# Mutating a minibinder against a Brevibacillus vancomycin resistance protein

A loop histidine, able both to pack and to hydrogen-bond, marked the binding site on the target, a vancomycin resistance protein from Brevibacillus. All structures and binding effects described here were predicted, and none was measured experimentally.

Target sequence: MTALLFSGWTHALSVPAFALDTAELSLTEQREAFLDKMDIKDKDVLGFYHTTMKDSTDARKHNIKKAMKKINNEKIAPQAVFSYNKEVGNSNLEEDGWKQAGVILNGQLTDDFGGGICQVSSTLYNATAEAGMTIVERHNHSKSVGYVPAGQDATVAFGVLDFQFQNPYDFPVKVKAKTYKDSDVVIAIVRA

Starting binder: MEFDLSNPEEAEELLTLYFKLMRQLKEFRAEGKLNSPEAQAIIKDFIFLFDQYAQHKGLVDFKQ

The binder had 64 residues, so every higher residue number below belongs to the target. Its first helix lay against target L105 and V160, while its second crossed L161, F113 and the histidine, H141. Its C-terminal loop ran alongside target residues K143 to G146. Each mutant was compared with its parent, the best design up to that point.

## F19Q+M22Y

In helix 1, binder F19 rested on target L105, and M22 on V160. The mutant was a better predicted binder and became the parent. Y22 kept the V160 contact and added a hydrogen bond to the backbone of target F158, whereas Q19 only grazed K99, Q100 and G102. Tyrosine's pairing of a ring with a hydroxyl may explain the gain, although neither mutation was tested alone.

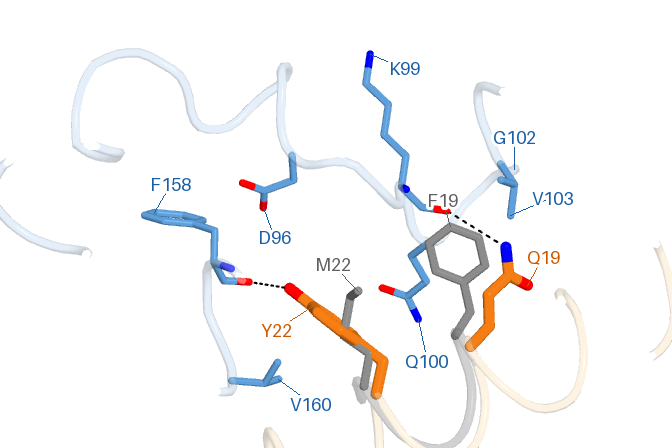
F19Q+M22Y near target Q100, F158 and V160, with old side chains in gray, new ones in orange and target residues in blue. In every panel, a dashed line is a polar contact in that particular model; the text counts only contacts that most of the models share.

## L14I+R29A

Binder L14, in helix 1, had no stable target contact, but R29 in the same helix formed a salt bridge with target E137 and a hydrogen bond to the V160 backbone. This pair gave a far poorer predicted binder and was dropped. The mutant could not be placed reliably on the target. Alanine can make neither of arginine's side-chain interactions, so R29A was the likelier cause.

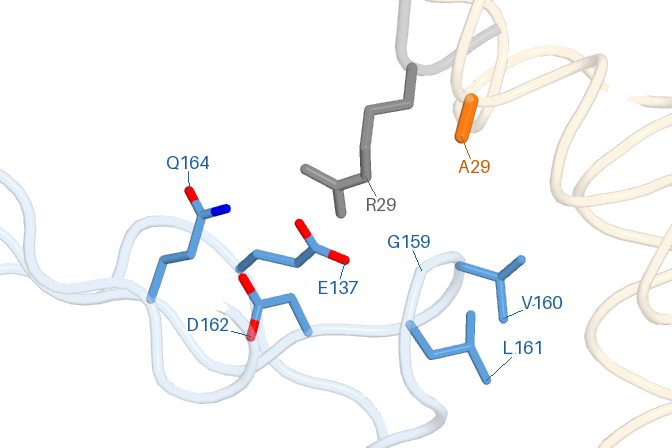
R29A beside target E137, V160 and D162.

## F46I+D51N

In helix 2, binder F46 sat against target A157, V160 and L161, while D51 hydrogen-bonded to H141 and S142. The result was a much poorer predicted binder with no dependable binding geometry, and the parent stayed. Branched isoleucine may have fitted the hydrophobic patch less well than a flat ring, and asparagine lacked aspartate's charge. Either could have been responsible.

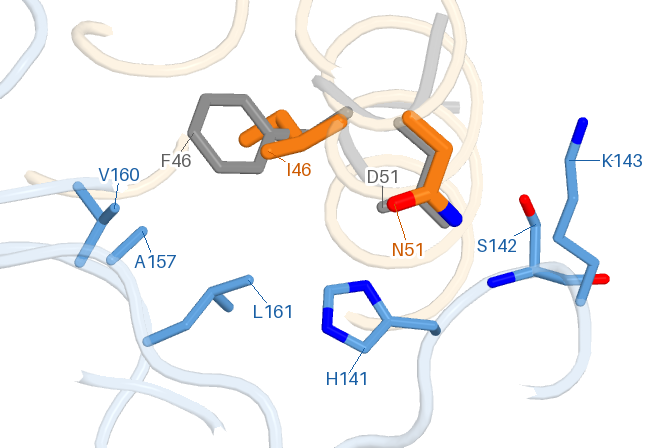
F46I+D51N laid onto the parent's pose, with target H141, S142, A157, V160 and L161.

## F46L+Y53H

Leucine replaced binder F46 over the same patch, and histidine replaced Y53, a helix 2 residue touching target L105. The mutant was a far poorer predicted binder and was discarded. Its position on the target was uncertain. A second aliphatic replacement suggested that hydrophobicity alone was insufficient at position 46, though Y53H may have contributed.

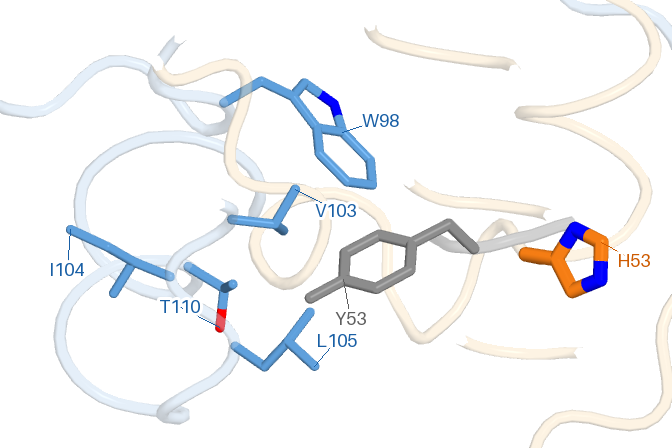
Y53H superimposed on the parent's pose, near target W98, L105 and T110.

## R29L+F62I

Binder R29 paired with target E137, and F62 in the terminal loop lay against H141, K143 and V145. Exchanging both for aliphatic residues produced a much poorer predicted binder, so neither mutation was kept. No convincing complex emerged. Loss of the salt bridge, loss of the ring's broad packing surface, or both could account for this.

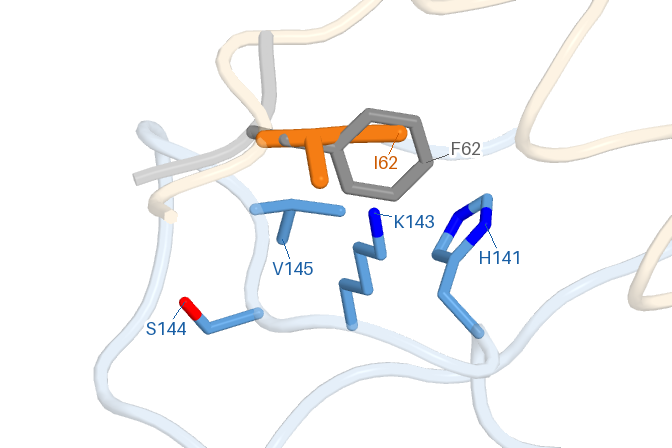
F62I next to target H141, K143 and V145.

## F46A+L59A

Two binder side chains were trimmed to methyl groups: F46, on the A157, V160 and L161 patch, and loop residue L59, which touched target G114. The mutant was a far poorer predicted binder and was set aside. A46 made no lasting contact, A59 met target G102, and binder V60 lost its contact with H141. The vacated patch again implicated F46, without isolating it.

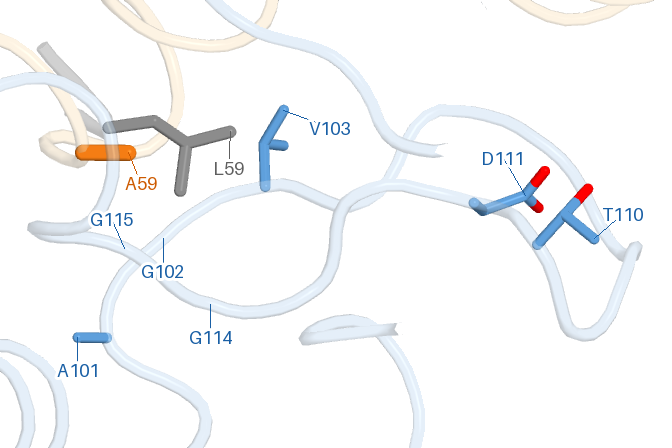
L59A among target G102, T110 and G114.

## L14F+F50R

Binder L14 lacked a steady partner, while F50 in helix 2 leaned on target H141. Together the mutations made a better predicted binder, which became the parent. F14 also lacked a partner, but R50 lay against target F113 and hydrogen-bonded to T155 and the V156 backbone. The binder shifted, giving up the hydrogen bond from D51 to H141. Arginine probably suited this spot because its long stem could pack while its tip reached polar groups, although a contribution from F14 was not excluded.

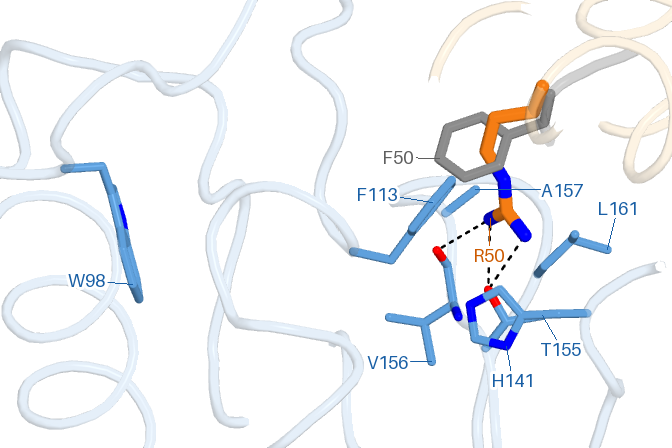
F50R with target F113, H141, T155 and V156.

## F14I+F48S

Binder F14 made no regular contact, and F48 in helix 2 only brushed target S142. Predicted binding was about the same, and the parent was retained. I14 skimmed target L109, and S48 remained at the edge of S142. The binder shifted, gaining contacts with N106, G107 and L109 while losing some with L105 and H141, changes that may have offset one another.

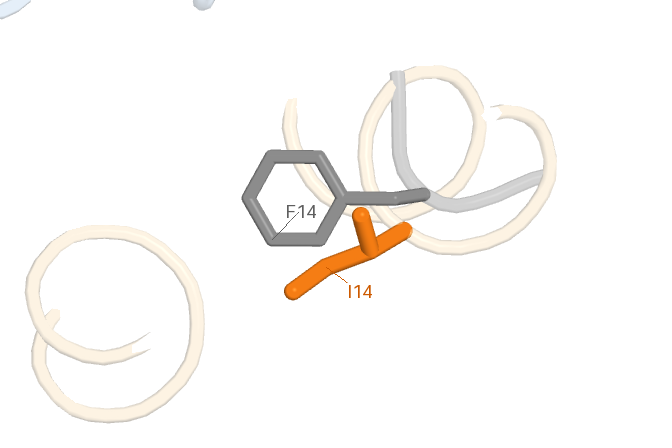
F14I, with no target residue near enough to be drawn.

## Q19N+Q64E

In this parent, binder Q19 lightly touched target N106, and the terminal Q64 had no settled contact. The mutant was neither a better nor a poorer predicted binder and was not carried forward. Neither new residue engaged the target steadily, suggesting that both positions were peripheral.

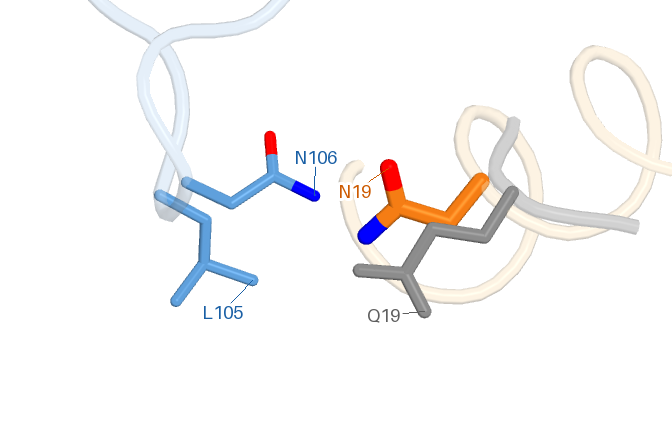
Q19N near target L105 and N106.

## Q19F+R50M

Binder Q19, at the fringe of target N106, reverted to phenylalanine, and methionine replaced R50, the partner of F113, T155 and V156. A poorer predicted binder resulted, leaving the parent in place. F19 rested on target A101 and M50 on A157, but arginine's hydrogen bonds were gone. This fitted a preference for polar contacts at position 50, though restoring F19 may also have carried a cost.

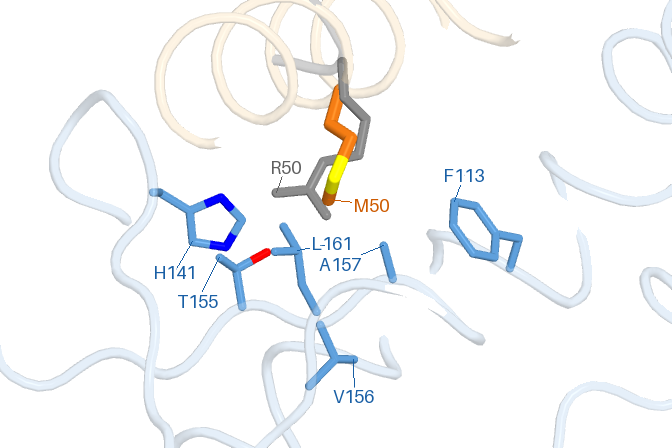
R50M beside target F113, T155, V156 and A157.

## L25E+I47L

Binder L25 in helix 1 covered target V160, and I47 in helix 2 fitted against H141, S142 and L161. The mutant proved a far poorer predicted binder and was dropped. Its contacts could not be assigned reliably. A charge against valine was plausibly unfavorable, and leucine's different branching may have disturbed the fit at position 47.

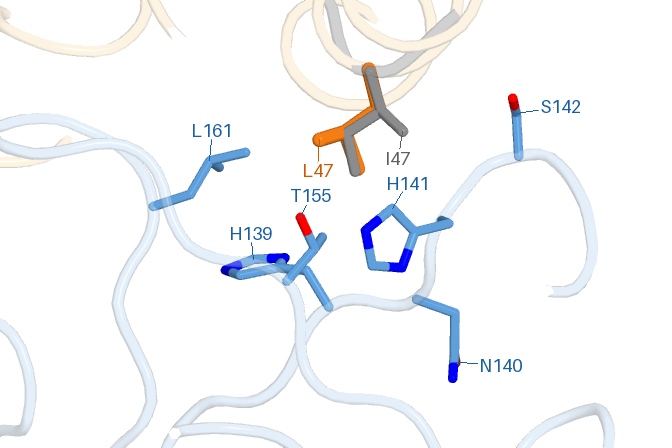
I47L overlaid on the parent's pose, with target H141, S142 and L161.

## L25F+L59Y

Aromatic residues replaced two binder leucines: L25, on target V160, and L59, now on G102. This was a much poorer predicted binder, with no trustworthy placement, and the parent was kept. Either ring may have crowded the interface. Together with L25E, the result hinted that position 25 needed both modest size and nonpolar character.

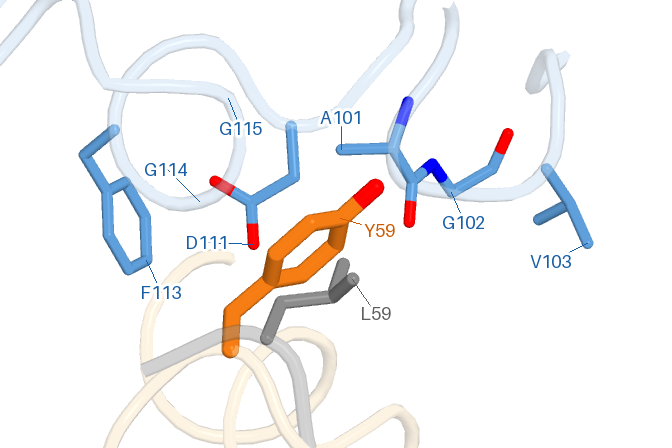
L59Y laid onto the parent's pose, near target G102, F113 and G114.

## Y18E+A54T

Binder Y18 in helix 1 contacted target L109, and A54 in helix 2 contacted F113. The mutant was a comparable predicted binder and did not replace the parent. Both new side chains kept those partners, suggesting tolerant positions. R50 lost its hydrogen bond to the V156 backbone, so that particular bond appeared dispensable here.

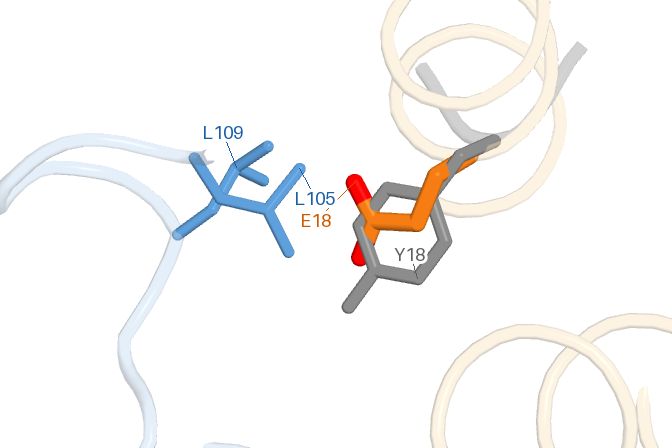
Y18E alongside target L105 and L109.

## Q55E+D61K

Binder Q55 in helix 2 hydrogen-bonded to target K143, while loop residue D61 grazed V145 and G146. The mutant was a better predicted binder, and both mutations were carried forward. E55 made only glancing contact with K143, and K61 stayed as marginal as D61 had been. The contacts did not explain the gain, though longer-range electrostatics may have played a part.

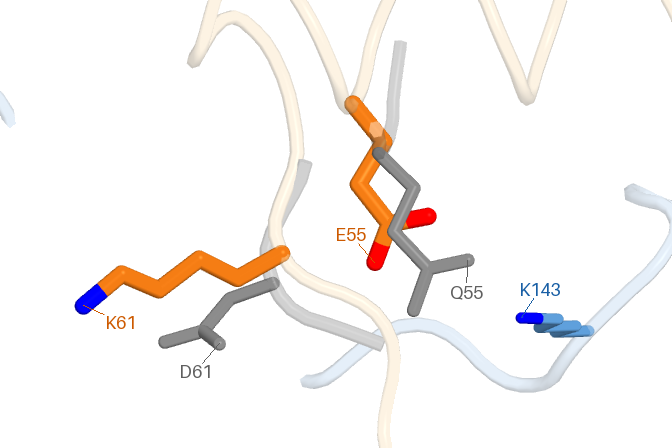
Q55E+D61K with target K143.

## Y22K+E27A

Binder Y22 lay on target V160 and hydrogen-bonded to the F158 backbone, whereas E27, also in helix 1, had no stable partner. Predicted binding was essentially unchanged, and the parent stayed. K22 preserved the V160 contact and formed a salt bridge with target D111, which also gained a hydrogen bond from binder Y18. The new polar interactions apparently compensated for the lost one.

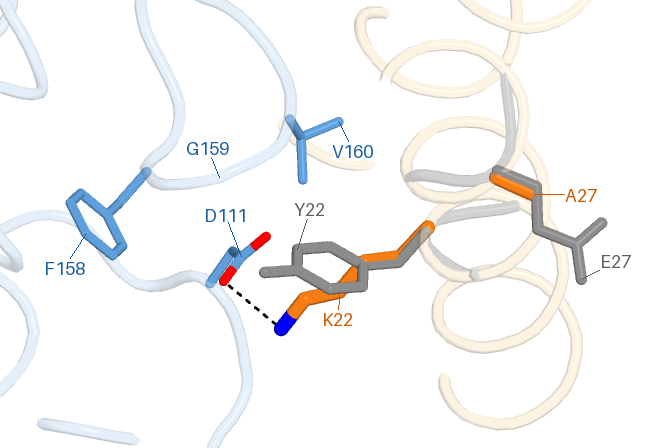
Y22K+E27A near target D111, F158 and V160.

## L21D+Y22K

Lysine again replaced binder Y22, the partner of target F158 and V160, while aspartate replaced its neighbor L21, which made no persistent target contact. The mutant was about as good a predicted binder as the parent and was not adopted. D21 found no partner, and K22 again reached D111 while resting on V160. This supported the inference that position 22 accepted different ways of combining packing with a polar contact.

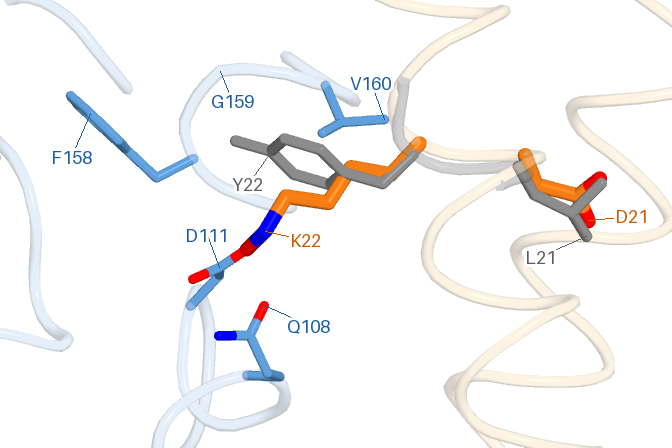
L21D+Y22K with target Q108, D111, F158 and V160.

## L14F+F19Q+M22Y+F50R+Q55E+D61K

The best design overall carried these six mutations. It was a far better predicted binder than the starting design, and its interface was modelled with confidence.

Final binder: MEFDLSNPEEAEEFLTLYQKLYRQLKEFRAEGKLNSPEAQAIIKDFIFLRDQYAEHKGLVKFKQ

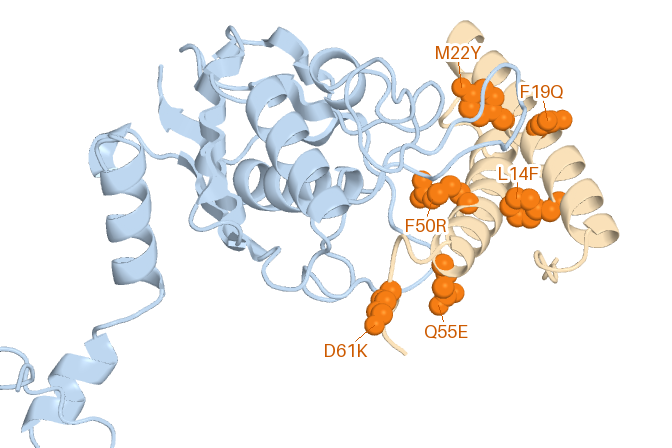
The final complex, with the target in pale blue, the binder in pale orange and side chains that differ from the start as orange spheres.

The predictions favored a hydrophobic center, with binder L25, I43, F46 and I47 covering the target surface around V160 and L161. Around it, they favored R29 paired with target E137, D51 hydrogen-bonded to S142, and a terminal loop that placed F62 against H141 and the K63 backbone against S144. Binder positions 22 and 50 appeared to suit side chains that both packed and made polar contacts: tyrosine or lysine at 22, and arginine at 50. E55 and K61 were favored as a pair, while positions 18, 21, 27, 48, 54 and 64 tolerated the substitutions tried.

The changes to avoid, as inferred from paired mutations, were shrinking F46, removing the charged side chain of R29, and making L25 charged or bulky. Mutations at binder I47, D51, Y53, L59 and F62 also appeared only in far poorer predicted binders, but always alongside one of those changes, so their individual costs remained unknown.